Q: What is the starting design, and how does it sit on its target?

A: It is a 122-residue nanobody against an RNA methyltransferase from Bacteroidota, possibly just one domain of the enzyme.

Target: MAYNENTVQRIRGFLQHTGMDFYEKEMFRGICFMVDDKMCCAAHIDKASGANYLLCRIGDEAYAGALEKDYVIPMEFTGKSMKGYVYVIEDGFRSAKDLAYWLQLCVDFNPFAKRSKRK

Starting nanobody: QVQLQESGGGLVQAGGSLRLSCAASGNLFGVVMSGWYRQAPGKEREFVASILSGGDTVYADSVKGRFTISRDNAKNTVYLQMNSLKPEDTAVYYCAVKKLIVIGGVPVVRYWGQGTQVTVSS

The two are predicted to dock like this:
Amino acid sequence: MAYNENTVQRIRGFLQHTGMDFYEKEMFRGICFMVDDKMCCAAHIDKASGANYLLCRIGDEAYAGALEKDYVIPMEFTGKSMKGYVYVIEDGFRSAKDLAYWLQLCVDFNPFAKRSKRK
Amino acid sequence: QVQLQESGGGLVQAGGSLRLSCAASGNLFGVVMSGWYRQAPGKEREFVASILSGGDTVYADSVKGRFTISRDNAKNTVYLQMNSLKPEDTAVYYCAVKKLIVIGGVPVVRYWGQGTQVTVSS
Repeated sequence: MAYNENTVQRIRGFLQHTGMDFYEKEMFRGICFMVDDKMCCAAHIDKASGANYLLCRIGDEAYAGALEKDYVIPMEFTGKSMKGYVYVIEDGFRSAKDLAYWLQLCVDFNPFAKRSKRK
Repeated sequence: QVQLQESGGGLVQAGGSLRLSCAASGNLFGVVMSGWYRQAPGKEREFVASILSGGDTVYADSVKGRFTISRDNAKNTVYLQMNSLKPEDTAVYYCAVKKLIVIGGVPVVRYWGQGTQVTVSS
């Protein structure tokens, strides 16, 4: 599987509860949740280990604080940091409270997100 | 596999300075972040400082203005300059490296050093 179905259901439930219009876009390595045609968050799985993680678009304001967590990894693409994007490993979203924390950051940032090419 | 070796710890009086080093070896491809955490007896490990592959730095509020993280890419070594040390800085300091494997690999690989003791006496 390219994603953890339980994690996807948890994200779907959260977004449905907010009343936001969103759609899901299946990707090679996961499911991307789109809000206002912008990436809000994604659920990924590592094929080799089966490890479950999130990609969160939280924006510049929340970025530095998020990086203090040992379960948060900065996203890079082509050797360049994607400021405002972080990966969160399962330790950081196992509980409903922890998952909601990350998803709320994503939802809060999304209106300010600029449309960009996803790499 | 990444191996991390910390050095530079020791006993120092309050107000003093120490410089910690973390030498990294092995497969360093995909390293996106290097940094320092610390753990005092009976407490959880806490964030101290980090430096991203692009050079940006992040500091815990408790060390801002006193500690400086830097990197020497030629030596694959990360430094933590600790000035104006306080007894509450006493802890084992751990070097950490985070890798992101872009080619569909393990999304997060965290490597830890063995730790170096810093003791700040009053």

All structures and binding effects here are computed, not measured. Numbering is sequential along each chain, with no antibody scheme.

The binder's CDR1 and CDR2 loops cover the target's Ala64, Leu67, Pro74 and Glu76. CDR3 reaches from the target's Asp70 across Ile73 and Ile89 to Asp46, while framework aromatics rest against its Glu68 and Asp70.

Q: Does M33I leave the predicted affinity intact?

A: No, it drops. The binder's Met33, in CDR1, lies against the target's Leu67 and Pro74, but with isoleucine no reliable pose emerges. A shorter side chain that branches near the backbone may fit this hydrophobic patch poorly.

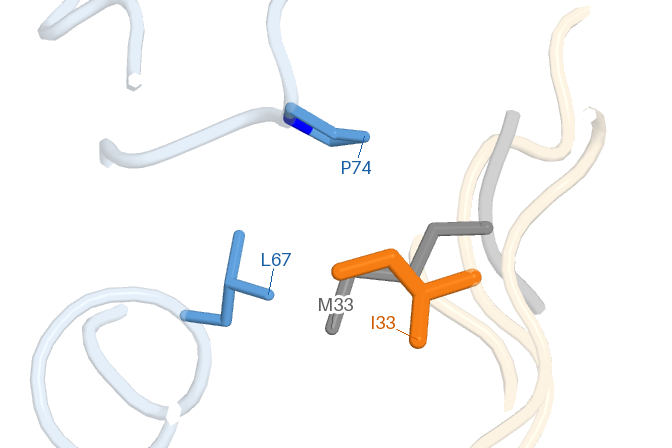
M33I beside the target's Leu67 and Pro74, with the old side chain gray, the new one orange and target residues blue. Dashes in these pictures mark polar contacts in a single prediction; a bond that most other predictions lack is treated as absent in the text.

Q: With K98R, is the binder expected to become less sticky?

A: Yes, far less. Lys98 in CDR3 hydrogen-bonds to the backbone of the target's Lys69 and Val72 and lies along Asp70 and Ile73. Arginine keeps the charge, yet its placement is uncertain. Its broad, flat tip probably cannot replace lysine's compact ammonium group among those backbone oxygens.

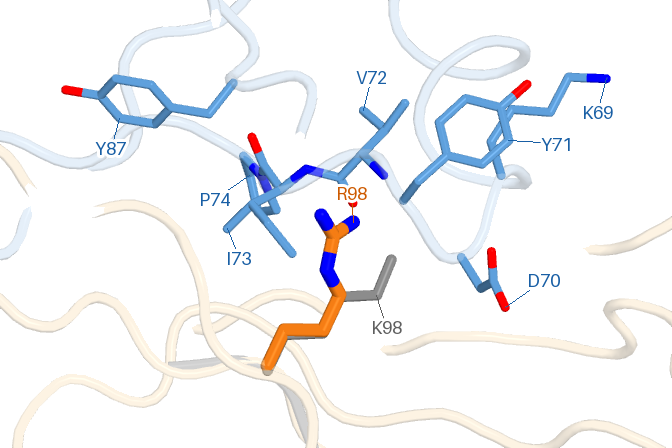
K98R, overlaid on the earlier pose, near the target's Lys69, Asp70, Val72 and Ile73.

Q: Do V102P and G105L make a better predicted binder?

A: No, a worse one. In CDR3, Val102 grazes the target's Glu76 and Gly105 its Asp46. Afterwards Pro102 just brushes the target's Ser49, Leu105 finds no lasting partner, and the binder's Val106 loses its backbone hydrogen bond to Asp46. Either change could restrict the loop's shape.

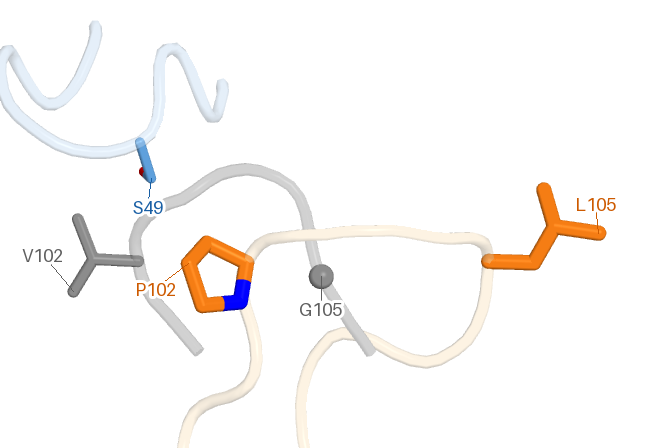
G105L and V102P near the target's Ser49, with the old binder overlaid on the new pose.

Q: Does predicted affinity survive L100F with V108A?

A: No, it falls sharply, and no dependable pose remains. In CDR3, Leu100 rests on the target's Tyr87, and Val108 on Ile73 and Ile89. Phenylalanine may crowd one spot while alanine underfills the other, but their effects cannot be separated.

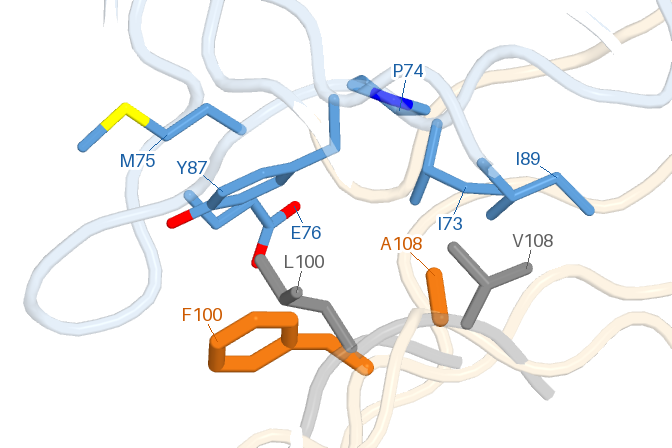
L100F and V108A, overlaid on the earlier pose, near the target's Ile73, Tyr87 and Ile89.

Q: Do V58I and K99Q make the modelled binder less sticky?

A: No, stickier, and this becomes the best design so far. Val58 in CDR2 touches Ala64 on a target helix, and the longer isoleucine also reaches Leu67. Position 99 in CDR3 has no consistent contact as lysine or glutamine. The added hydrophobic packing is a plausible cause, though neither change appears alone.

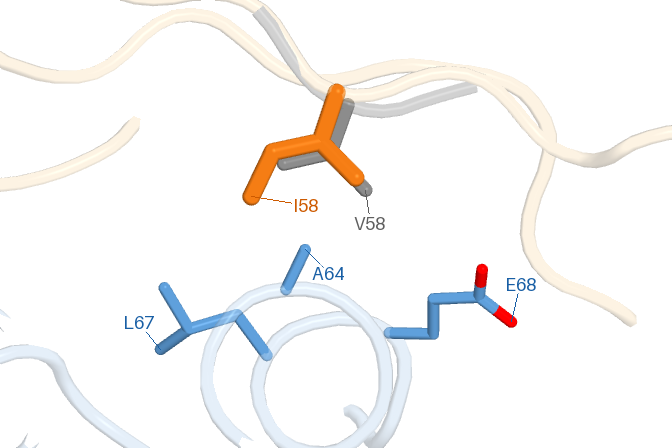
V58I beside the target's Ala64, Leu67 and Glu68.

Q: On that new background, do V32Y and R110N improve predicted binding?

A: No, it is much worse, with no trustworthy pose. Val32 in CDR1 sits against the target's Pro74 and Glu76, where tyrosine may be too large. Arg110 in CDR3 forms salt bridges with the target's Asp70 and Asp91 and leans on Ile89, and asparagine has neither its charge nor its reach. Either could be responsible.

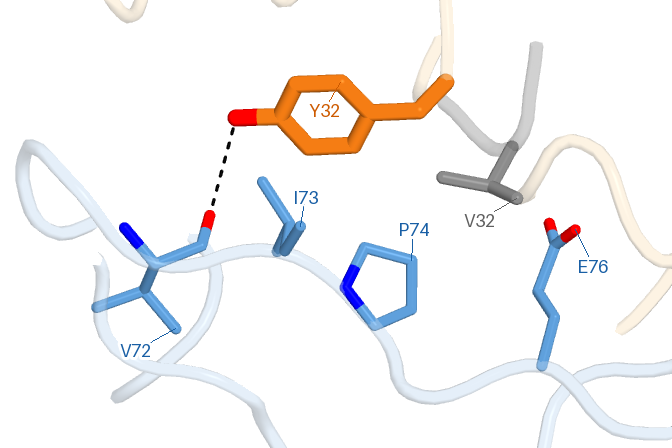
V32Y beside the target's Val72, Ile73, Pro74 and Glu76.

Q: Is expected affinity preserved with L52W and L100I?

A: No, it drops steeply. The binder's Leu52, in CDR2, contacts the target's Leu67, and its Leu100 contacts Tyr87. The variant cannot be placed with confidence. Tryptophan's bulk or isoleucine's different branching might spoil the fit, even though both remain hydrophobic.

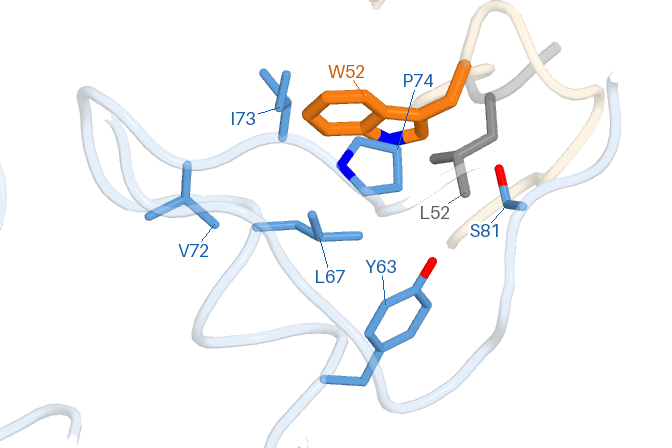
L52W near the target's Tyr63, Leu67, Pro74 and Ser81.

Q: With M33F and D56E, does the binder lose predicted stickiness?

A: No, it is about equally sticky, and the pair is not kept. Phe33 retains methionine's contact with the target's Pro74 but loses Leu67. In CDR2, Asp56 has a salt bridge to the target's Lys83, whereas Glu56 only skims Lys83 and Tyr63. The binder's Lys98 gains a hydrogen bond to the backbone of the target's Asp70, perhaps offsetting these losses.

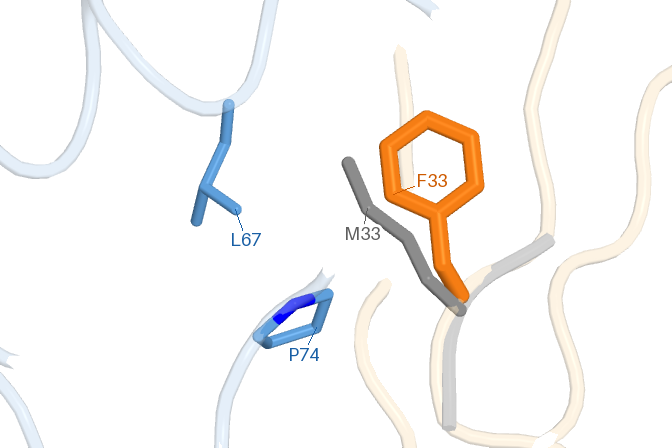
M33F beside the target's Leu67 and Pro74.

Q: Do S53A and K98I yield a better binder in the predictions?

A: No, a far worse one, without a credible pose. Ser53 in CDR2 hydrogen-bonds to the target's Glu76, and Lys98 by now bonds to the backbone of its Leu67, Lys69 and Val72. Neither new side chain can donate a hydrogen bond, which probably matters, although the blame cannot be divided.

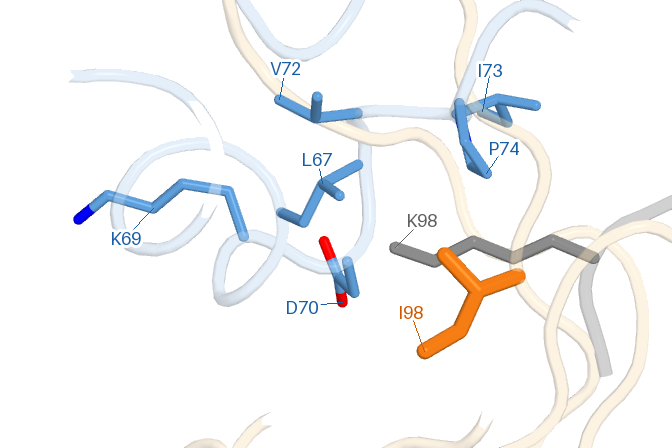
K98I, overlaid on the earlier pose, near the target's Leu67, Lys69, Asp70 and Val72.

Q: Does Q99E leave the computed affinity intact?

A: No, it declines. Neither glutamine nor glutamate makes a stable contact, and the binder's Pro107 even gains packing against the target's Tyr53, so contacts do not explain the loss. Added negative charge may be unwelcome near this acidic face.

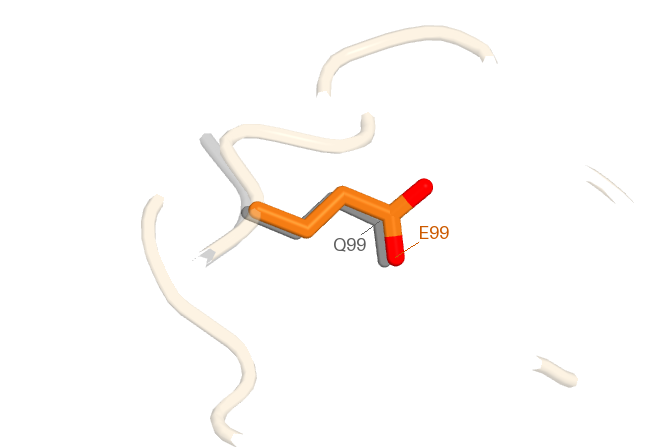
Q99E, with no target residue close enough to be drawn.

Q: Are G104N and R110S predicted to make the binder less sticky?

A: Yes, much less. Gly104 in CDR3 grazes the target's Ala48, while Asn104 has no regular partner. Ser110 gives up arginine's salt bridges and its contact with the target's Ile89, only brushing Asp70. The binder's framework residues Tyr37 and Trp112 also come away from Asp70. Losing arginine is the likelier cause, though this pair does not isolate it.

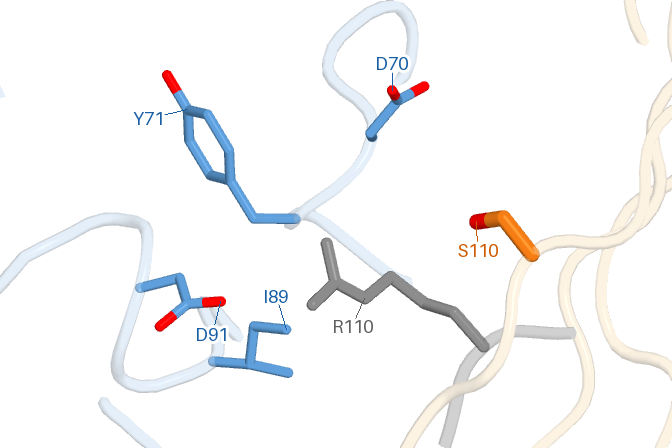
R110S near the target's Asp70, Tyr71, Ile89 and Asp91.

Q: Does P107Y make this a better predicted binder?

A: Yes, and it becomes the best design so far. Pro107 in CDR3 rests against the target's Asp46, whereas tyrosine only lightly touches Ile89, and the pose shifts. The binder's Val32 trades the target's Glu76 for Ile73. Its Tyr37 leaves the target's Asp70 to settle against Glu68, hydrogen-bonding to that side chain instead of its backbone. The gain seems to come from this reseating more than from the new ring's own contact.

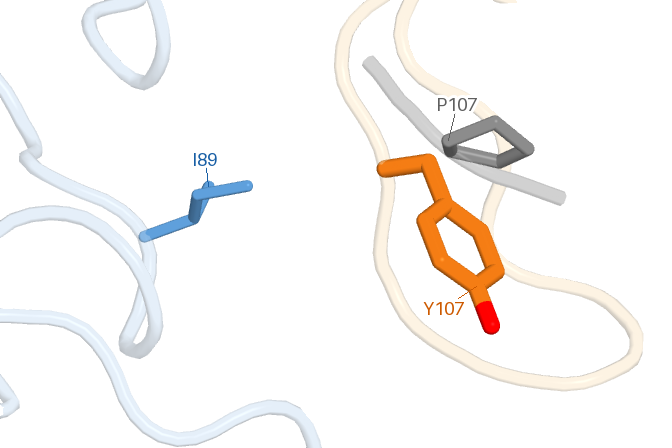
P107Y near the target's Ile89, with the old binder overlaid on the new pose.

Q: Does the modelled affinity hold up when D56G and V102T are added?

A: It actually increases, so both carry forward in the best design so far. Asp56 now lies against the target's Ser81. Glycine hardly touches that serine, but the binder's Leu52 gains contact with it. Thr102, like valine, sits on the target's Ser49, and the binder's Val108 loses contact with Tyr71. Glycine may let CDR2 nestle closer, and threonine may suit a polar neighbor, but neither earns sole credit.

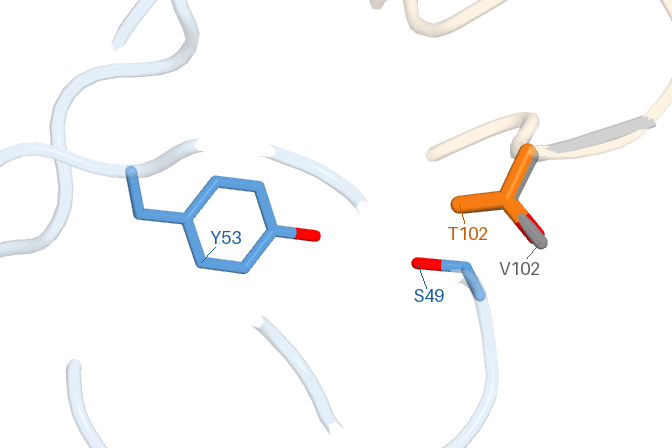
V102T beside the target's Ser49 and Tyr53.

Q: With M33Y and L52Y, does expected stickiness fall?

A: Yes, greatly. Tyr33 keeps the target's Leu67 and adds a hydrogen bond to Glu68, but loses Pro74. Tyr52 touches the same target residues as leucine: Tyr63, Leu67, Pro74 and Ser81. These contacts hardly explain so large a loss, though two bulky, polar-tipped rings may sit badly on one hydrophobic patch.

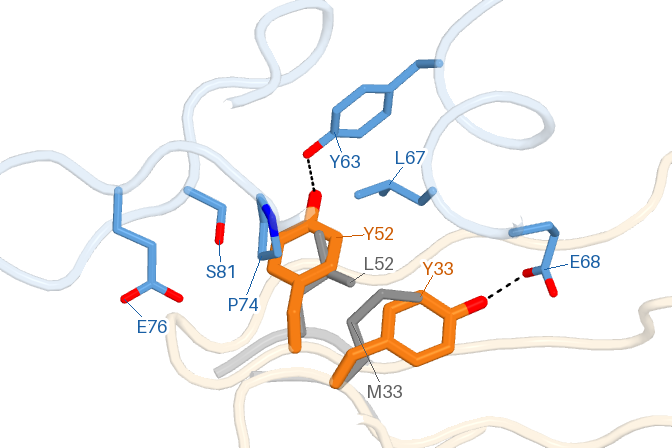
L52Y and M33Y near the target's Tyr63, Leu67, Glu68, Pro74 and Ser81.

Q: Does R110E improve the binder's predicted hold?

A: No, it is far weaker, and no convincing pose is found. In the shifted arrangement, Arg110 forms a salt bridge with the target's Asp70 and hydrogen-bonds to the backbone of Glu68. Glutamate can do neither and probably repels those acids. This lone change supports the suspicion that losing arginine also hurts in the earlier pairs.

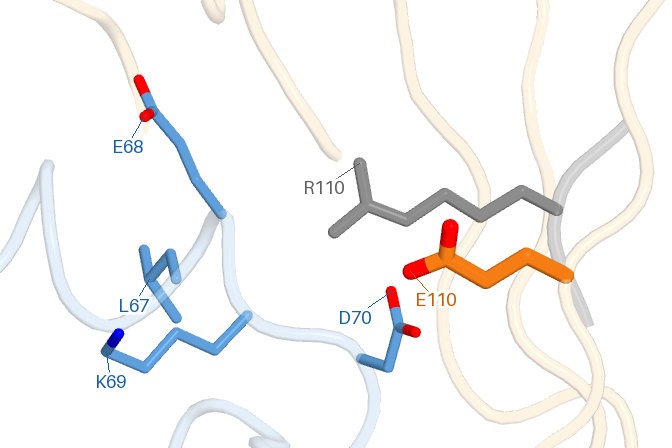
R110E near the target's Leu67, Glu68, Lys69 and Asp70.

Q: Which design is best overall?

A: The one carrying D56G, V58I, K99Q, V102T and P107Y. It is predicted to bind far better than the starting design, with a confidently modelled interface.

Final nanobody: QVQLQESGGGLVQAGGSLRLSCAASGNLFGVVMSGWYRQAPGKEREFVASILSGGGTIYADSVKGRFTISRDNAKNTVYLQMNSLKPEDTAVYYCAVKQLITIGGVYVVRYWGQGTQVTVSS

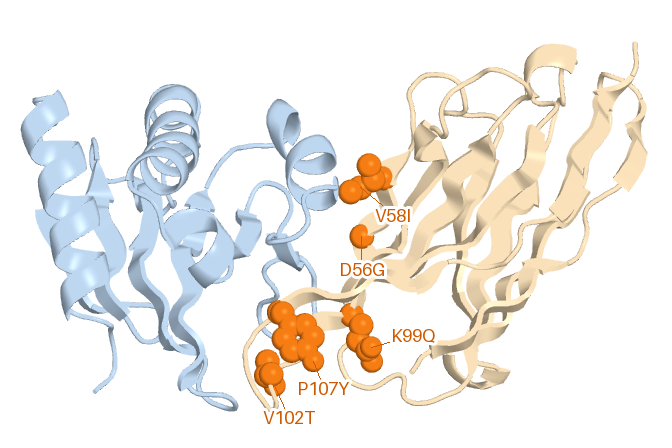
The final complex, with the target pale blue, the binder pale orange and the side chains that differ from the start as orange spheres.

Q: What does this target want from a binder?

A: The predictions favor two positive anchors in CDR3: Lys98, for the backbone oxygens of the target's Leu67, Lys69 and Val72, and Arg110, for its Asp70 and the Glu68 backbone.

They also favor nonaromatic hydrophobic side chains, the binder's Val32, Met33, Leu52 and Ile58, over the target's Tyr63, Ala64, Leu67, Ile73 and Pro74. Around that patch, the binder's Tyr37 and Phe47 meet the target's Glu68, Ser53 supplies a hydroxyl to Glu76, and the Gly54 backbone bonds to Glu76 and Ser81. Farther along CDR3, Thr102 meets the target's Ser49, and Val106 covers Ala51 and Ile89. Tyrosine is preferred to proline at binder position 107, while support for Gly56, Ile58, Gln99 and Thr102 comes from paired changes.

The predictions argue against arginine at binder position 98, isoleucine at 33, and glutamate at 99 or 110. Tyrosine at 32 or 33 and large rings at 52 or 100 also look risky, though that evidence comes only from pairs.